# A nanobody interface with a mycobacterial DUF7683 protein

The target is a DUF7683 domain-containing protein from Mycobacteriaceae: MWQLEGYNAKTEDLECEIPLPQLDSSGVRQILHIDDDQPIEPFLFEANDPATLNQLLSFSDESINVEPSLTYFLAFSSD

The starting binder is a nanobody of 113 residues: EVQLVESGGGVVQPGGSLRLSCVASRITKSAPYMAWYRQTPGNQRDWLATITYRGGKYYADSVKGRFTVSRDNAKNTVYLQMNSLRPEDTALYYCRDLRFGYWGQGTLVTVSS

The predicted pose of the binder on its target:
Amino acid sequence: MWQLEGYNAKTEDLECEIPLPQLDSSGVRQILHIDDDQPIEPFLFEANDPATLNQLLSFSDESINVEPSLTYFLAFSSD
Amino acid sequence: EVQLVESGGGVVQPGGSLRLSCVASRITKSAPYMAWYRQTPGNQRDWLATITYRGGKYYADSVKGRFTVSRDNAKNTVYLQMNSLRPEDTALYYCRDLRFGYWGQGTLVTVSS
């Protein structure tokens, strides 16, 4: 499952996780403009552009307020 | 800022094994997303393996089944176990923090008879 991860910019500690249960890997490739032949699940993608971040948040089940002090990454959680 | 130091490289015969280590200078509250890369002269660094903060493991096709990535969070260390080594595995091996892009200095692996 894909999720957004918010990190403290000073300490680099993980401070929040936002599950994106409605987002699949095809959607990630479309939003981030990633070709089909590149693996995406092993990597993290910066998601700090406000338009990109708002688009990703539309795949959350909950209404989430973005914390502007955090650095956000899109990551695949493989529980 | 995190400083990464790789070790464990050396000379080994084909079919042999080596275990690489990558030590991070700072413990975070979450395990980092760590990856191993390798580089031969004149080429870009090639991705080999990733271990995610929740322990997911991913491998490039060229090393799948021969290499195993693992982590000891108490030691701030990520490992790459390399088995069934071939001359084509000769390279500089790097670890990388995928969140913030830190690289180590590299450790040399030479597979040769």

## The site

The site combines the target's strands with neighbouring loops. Target Tyr7, Leu14, Pro42, Phe43, Leu44 and Phe73 offer nonpolar surface, while Glu5, Glu12, Glu17 and Asp79 supply negative charge. The nanobody meets them with its three binding loops, CDR1 to CDR3, and framework Trp47. Numbering is sequential along each chain and follows no antibody scheme.

All structures and effects on binding described here are computational predictions, not measurements. Each trial alters the current lead, initially the starting design, and is judged against it.

## CDR2 and the acidic edge

Trial 1 combines Arg54→Asn in CDR2 with Tyr102→Ile in CDR3. Arg54 forms salt bridges with target Glu17 and Asp79 and a hydrogen bond with Ser77, while binder Tyr102 hydrogen-bonds to target Glu12. The variant is predicted to bind more weakly than the current lead. Asn54 only grazes target Ser77 and Ser78, and Ile102 finds no lasting partner. Losing polar contacts with the acidic surface is a likely cost, though neither change is isolated.

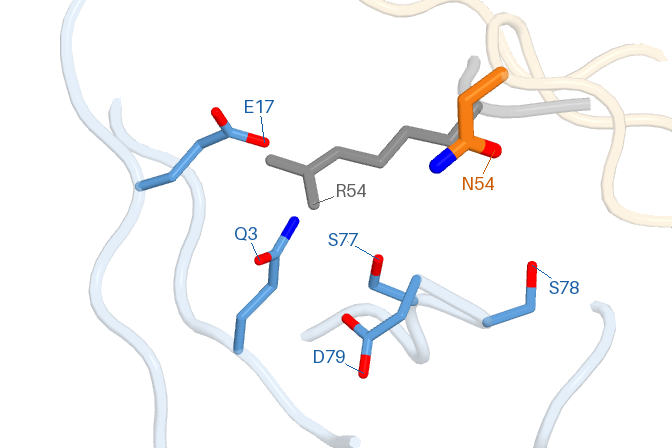
Arg54→Asn, with the old side chain in gray, the new one in orange, and target Glu17, Ser77, Ser78 and Asp79 in blue. Only one of the repeated predictions is pictured each time, with dashes for its possible hydrogen bonds; a bond that most other predictions lack is treated as absent in the text.

Trial 2 makes Pro32→Tyr in CDR1 with Arg54→Lys and Tyr58→Phe in CDR2. Pro32 has no stable contact, Arg54 holds its salt bridges, and Tyr58 rests on target Glu41 and Pro42. Predicted affinity increases, and the variant becomes the current lead. Tyr32 lies against target Tyr7 and Leu14, and Phe58 additionally reaches target Phe76. Lys54 keeps target Glu17 and Ser77 but releases Asp79. Together the changes probably bury more nonpolar surface while preserving a useful positive charge.

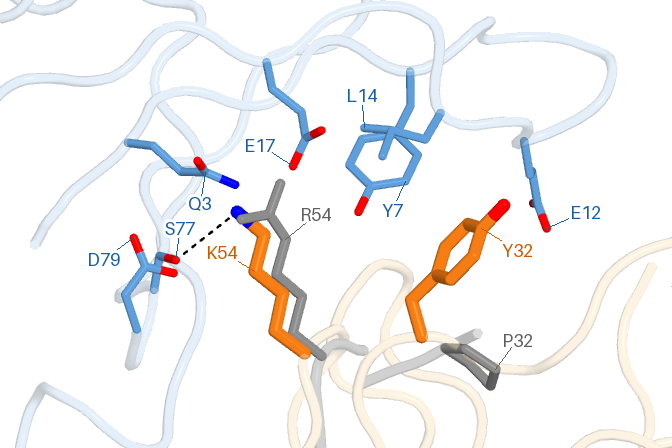
Arg54→Lys and Pro32→Tyr, with target Tyr7, Leu14, Glu17, Ser77 and Asp79.

## Around the target's Phe43 and Leu44

Trial 3 pairs Tyr53→Gln in CDR2 with Leu98→Val in CDR3, replacing residues that touch target Leu14 and Phe43, respectively. Relative to the current lead, the variant is expected to bind far worse. Gln53 retains target Leu14 and hydrogen-bonds to target Tyr7, while Val98 meets target Leu44 instead of Phe43. The new hydrogen bond apparently cannot make up for the missing ring, the shorter reach of valine, or both.

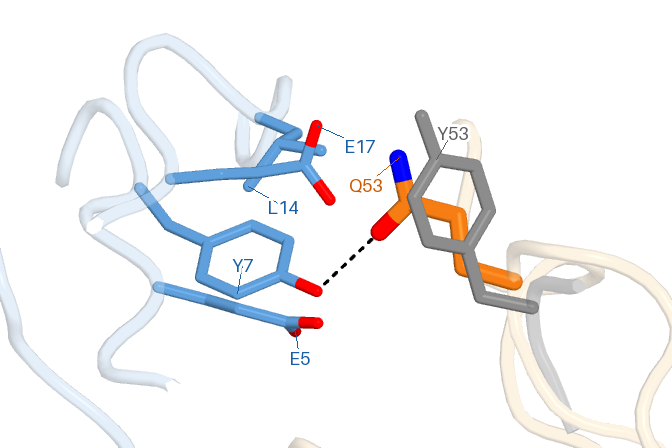
Tyr53→Gln beside target Glu5, Tyr7, Leu14 and Glu17.

Trial 4 introduces Thr50→Ile in CDR2, with Leu98→Ile and Arg99→Gln in CDR3. Thr50 hydrogen-bonds to the backbone of target Pro42, Leu98 contacts target Phe43, and Arg99 lies along target Tyr7 and Leu44. The changes make modelled binding weaker. Ile50 touches target Pro42 and Phe43 but has no hydroxyl for the backbone bond. Ile98 shifts to target Leu44, and Gln99 contacts target Tyr7, Leu44 and Phe73. The lost bond, altered packing or lost charge may outweigh the hydrogen bonds gained by binder Tyr32 and Tyr53.

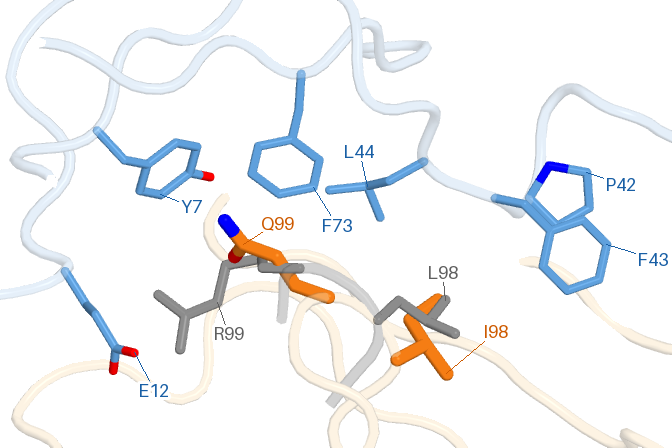
Arg99→Gln and Leu98→Ile, with target Tyr7, Phe43, Leu44 and Phe73.

## CDR1 and its neighbouring loops

Trial 5 tests Lys29→Ser, at a CDR1 position that only brushes target Asp13 in the current lead. The two designs are predicted to bind about equally, and the change is not kept. Serine makes the same marginal contact, suggesting that the lysine's charge contributes little here.

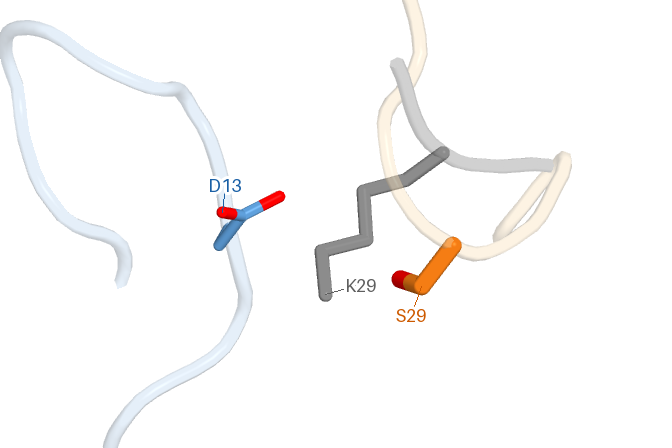
Lys29→Ser next to target Asp13.

Trial 6 combines Lys29→Ser with Gly56→Leu in CDR2, where the glycine just reaches target Ser78. Computed affinity increases, and both changes enter the current lead. Leu56 settles against target Phe76 and Ser78, while Ser29 remains marginal. Binder Tyr32 gains contact with target Asp13 and a hydrogen bond to the Leu14 backbone, and binder Tyr53 bonds to target Gln3. Since Ser29 alone is neutral, leucine probably supplies the gain by covering surface that glycine leaves exposed.

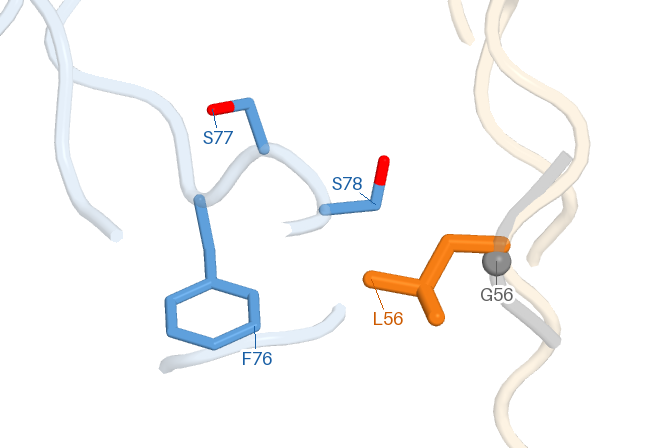
Gly56→Leu with target Phe76, Ser77 and Ser78.

Trial 7 alters CDR1 through Ser30→Gly, Tyr32→Arg and Tyr33→Val. Ser30 has no persistent partner, Tyr32 covers target Tyr7, Asp13 and Leu14, and Tyr33 hydrogen-bonds to target Glu5 while touching Leu44 and Ala75. The variant is expected to bind far worse than the current lead. Arg32 trades the tyrosine's contacts for a salbridge-forming position beside target Glu17, Val33 keeps only target Leu44, and binder Tyr53 loses its hold on target Gln3, Leu14 and Glu17. The new salt bridge seems a poor exchange for this network, although the changes cannot be separated here.

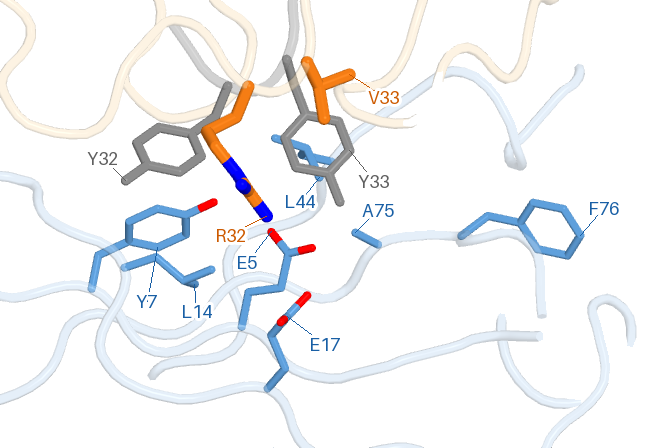
Tyr32→Arg and Tyr33→Val among target Glu5, Tyr7, Leu14, Glu17 and Leu44.

Trial 8 makes Tyr32→Phe and Thr50→Asn, replacing residues that hydrogen-bond to the target backbone at Leu14 and Pro42, respectively. The pair makes predicted binding weaker. Asn50 preserves the threonine's contacts, whereas Phe32 no longer engages the target. This suggests that the tyrosine's hydroxyl helps hold its ring in place, though a cost from Asn50 cannot be excluded.

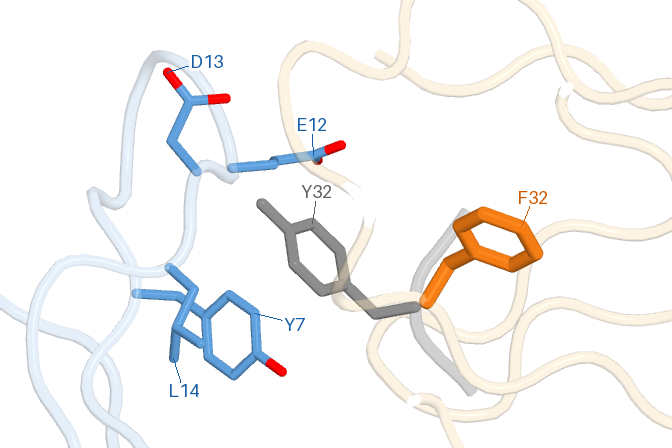
Tyr32→Phe with target Tyr7, Glu12, Asp13 and Leu14.

Trial 9 combines Tyr33→Lys, Tyr53→Trp and Arg99→Met. Tyr33 hydrogen-bonds to target Glu5, Tyr53 to target Gln3 and Glu17, and Arg99 to the backbone of target Glu12. The variant is predicted to bind much more weakly than the current lead. Lys33 touches target Leu44 and bonds to the Phe76 backbone, Trp53 makes no sustained contact, and Met99 keeps the arginine's packing without its hydrogen bond. Tryptophan may be too bulky for the tyrosine's place, but any of the three changes could contribute.

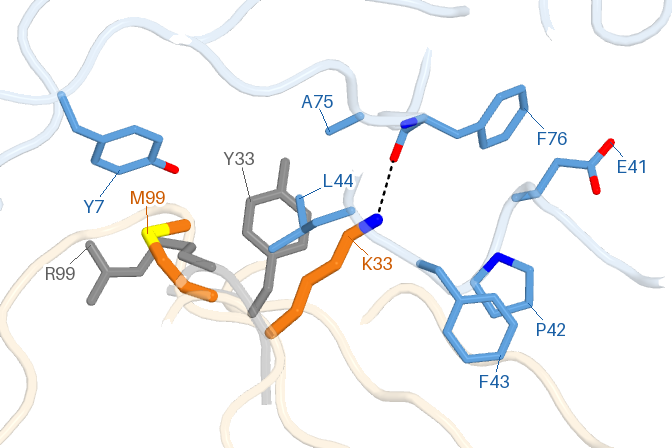
Tyr33→Lys and Arg99→Met, with target Tyr7, Leu44, Ala75 and Phe76.

Trial 10 brings together Tyr32→Phe, Tyr53→Ile and Leu98→Gly. Both tyrosines touch target Leu14 and make hydrogen bonds nearby, while Leu98 leans on target Phe43. Modelled affinity falls sharply. Phe32 again disengages, Ile53 merely skims the surface around target Leu14, and Gly98 scarcely reaches target Leu44. The size of the loss plausibly reflects contacts being removed from all three loops at once.

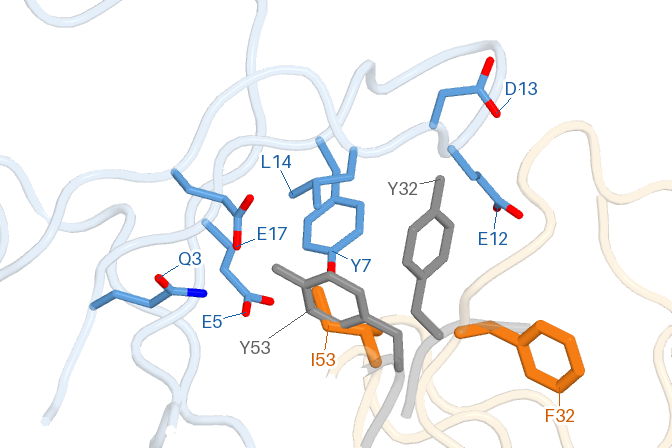
Tyr53→Ile and Tyr32→Phe, with target Gln3, Glu5, Tyr7, Leu14 and Glu17.

Trial 11 pairs Tyr33→Phe with Leu98→Trp. Tyr33 spans target Glu5, Leu44 and Ala75, and Leu98 adjoins target Phe43. Relative to the current lead, the variant is expected to bind far worse. Phe33 leaves target Glu5 for Pro42, Phe43 and Leu44, and Trp98 also lies against the latter two. The rings may crowd the same target loop, although their separate effects are unknown.

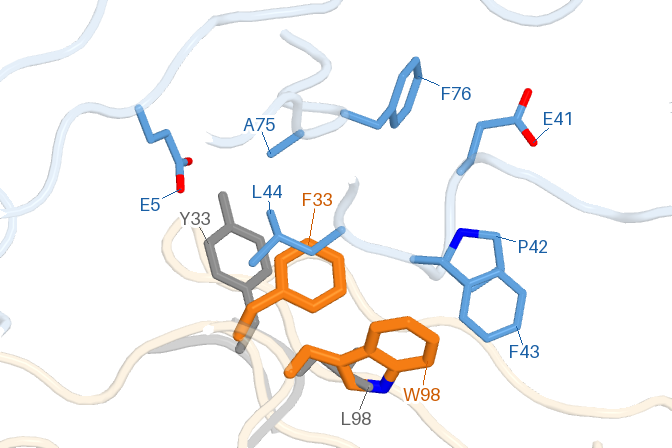
Tyr33→Phe and Leu98→Trp, with target Glu5, Pro42, Phe43 and Leu44.

## The margins of CDR1 and CDR2

Trial 12 tests Gly55→Leu at a CDR2 position with no regular contact with the target. The change makes predicted binding stronger and joins the current lead. Leu55 has no stable partner either, so the contacts do not explain the gain. One possibility is that replacing a flexible glycine steadies the loop.

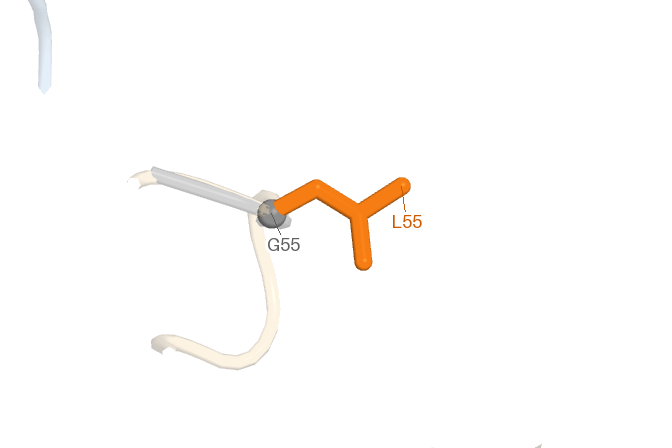
Gly55→Leu, with no target residue near enough to be drawn.

Trial 13 combines Ser30→Gly in CDR1 with Lys57→Thr in CDR2, where neither original residue consistently touches the target. The variant is predicted to bind more weakly than the current lead. The replacements also lack lasting contacts, and binder Thr28 gains a hydrogen bond to target Asp13. Nothing in these contacts accounts for the decline.

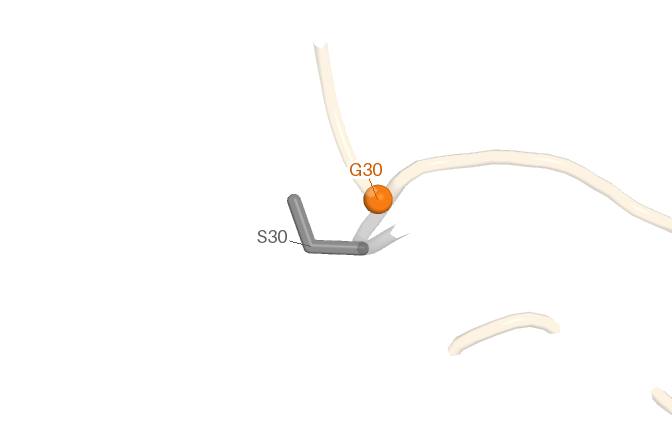
Ser30→Gly, with no target residue within drawing range.

Trial 14 makes Ser30→Gly alone, again replacing a serine without a firm target partner. Computed affinity decreases. Gly30 forms no lasting contact, so the effect is presumably indirect, perhaps through a more flexible CDR1. This change could be enough to explain the preceding result, leaving the effect of Thr57 unresolved.

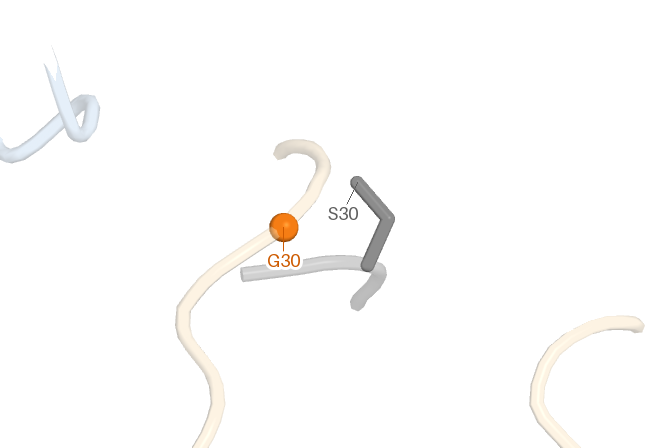
Ser30→Gly, shown without target residues because none is close enough.

## Aromatic side chains over the target's strands

Trial 15 introduces Phe100→Ala in CDR3, where the ring rests against target Glu12 and Phe73. The variant is expected to bind about as well as the current lead, which retains Phe100. Ala100 loses those contacts, while binder Arg99 exchanges its hydrogen bond to the backbone of target Glu12 for a salt bridge with that residue. Either the ring contributes little or the arginine compensates.

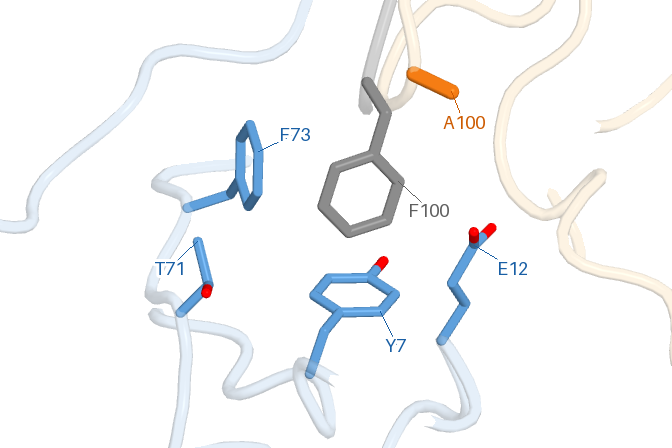
Phe100→Ala with target Tyr7, Glu12, Thr71 and Phe73.

Trial 16 tests Tyr33→Val alone, replacing the ring that bonds to target Glu5 and touches Leu44 and Ala75. The change leaves modelled binding about the same and is not adopted. Val33 contacts only target Leu44, while binder Tyr53 gains packing against target Glu5 and Glu17, possibly compensating. The large loss in trial 7 therefore probably arises from its other changes or from the combination.

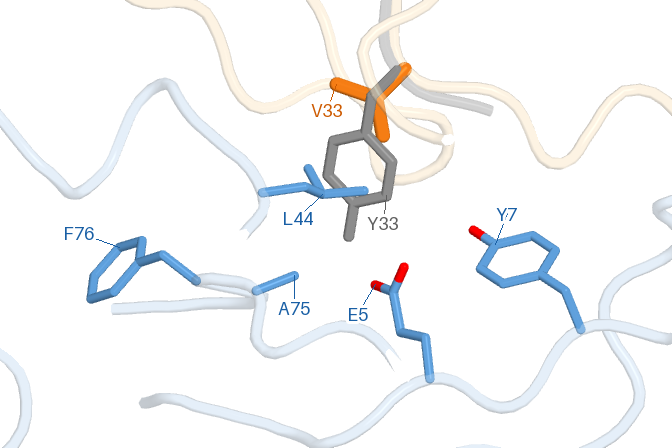
Tyr33→Val with target Glu5, Tyr7, Leu44 and Ala75.

Trial 17 pairs Thr50→Val with Tyr53→Val. Thr50 hydrogen-bonds to the backbone of target Pro42, while Tyr53 bonds to target Gln3, Glu5 and Glu17 and rests on Leu14. The variant is predicted to bind much more weakly than the current lead. Val50 still touches target Pro42 but loses the bond, and Val53 falls out of contact. Valine probably lacks the polarity used at both positions and the reach used at 53, though the two costs are not separated.

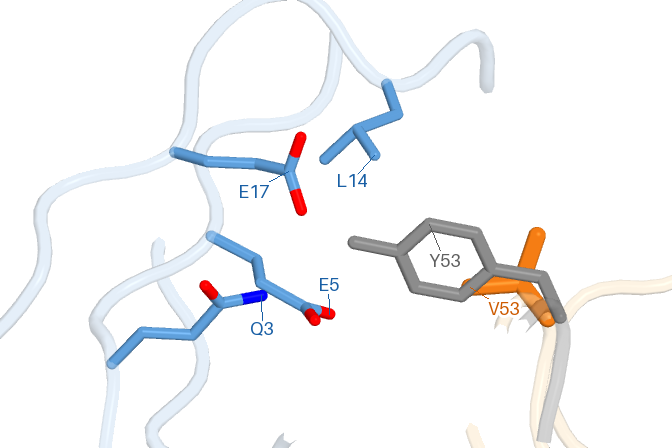
Tyr53→Val with target Gln3, Glu5, Leu14 and Glu17.

## The interface as a whole

The best design is the lead from trial 12, which is predicted to bind far better than the start and has a confidently modelled interface. It carries Lys29→Ser, Pro32→Tyr, Arg54→Lys, Gly55→Leu, Gly56→Leu and Tyr58→Phe.

Its sequence is: EVQLVESGGGVVQPGGSLRLSCVASRITSSAYYMAWYRQTPGNQRDWLATITYKLLKFYADSVKGRFTVSRDNAKNTVYLQMNSLRPEDTALYYCRDLRFGYWGQGTLVTVSS

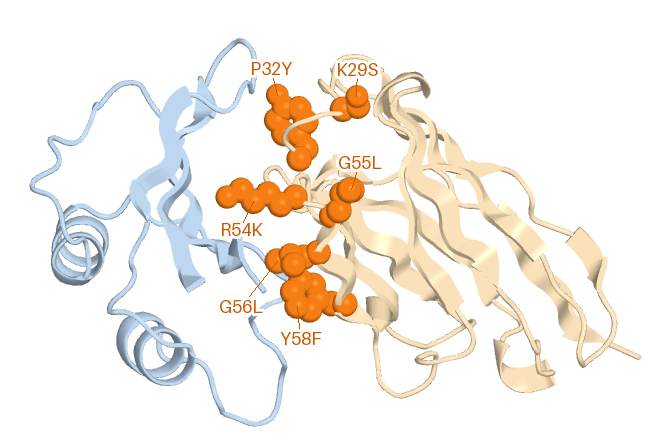
The final complex, with the target in pale blue, the binder in pale orange and the side chains that differ from the start as orange spheres.

The predictions favor a binder that combines nonpolar packing with well-placed hydrogen bonds. Tyrosines at binder positions 32 and 53 provide both around target Leu14, and a positive residue at 54 complements target Glu17. Leucine at 56 and phenylalanine at 58 cover target Phe76. Binder Trp47, Thr50 and Leu98 hold the target's Pro42–Phe43 loop, with the threonine bonding to its backbone, while binder Arg99 and Tyr102 engage target Glu12. Outside direct contact, leucine at 55 and serine at 30 are each favored over glycine.

Tyr33 and Phe100 each tolerate a smaller residue, so a visible contact need not be an essential one. By contrast, every variant that replaces Tyr32, Thr50, Tyr53, Leu98 or Arg99 has lower predicted affinity, and the loss is always large when Tyr53 is involved. Those replacements all come in combinations, so their individual costs remain uncertain. With that limit, the predictions favor keeping these side chains, and avoiding both a neutral residue at 54 and added bulk at 98.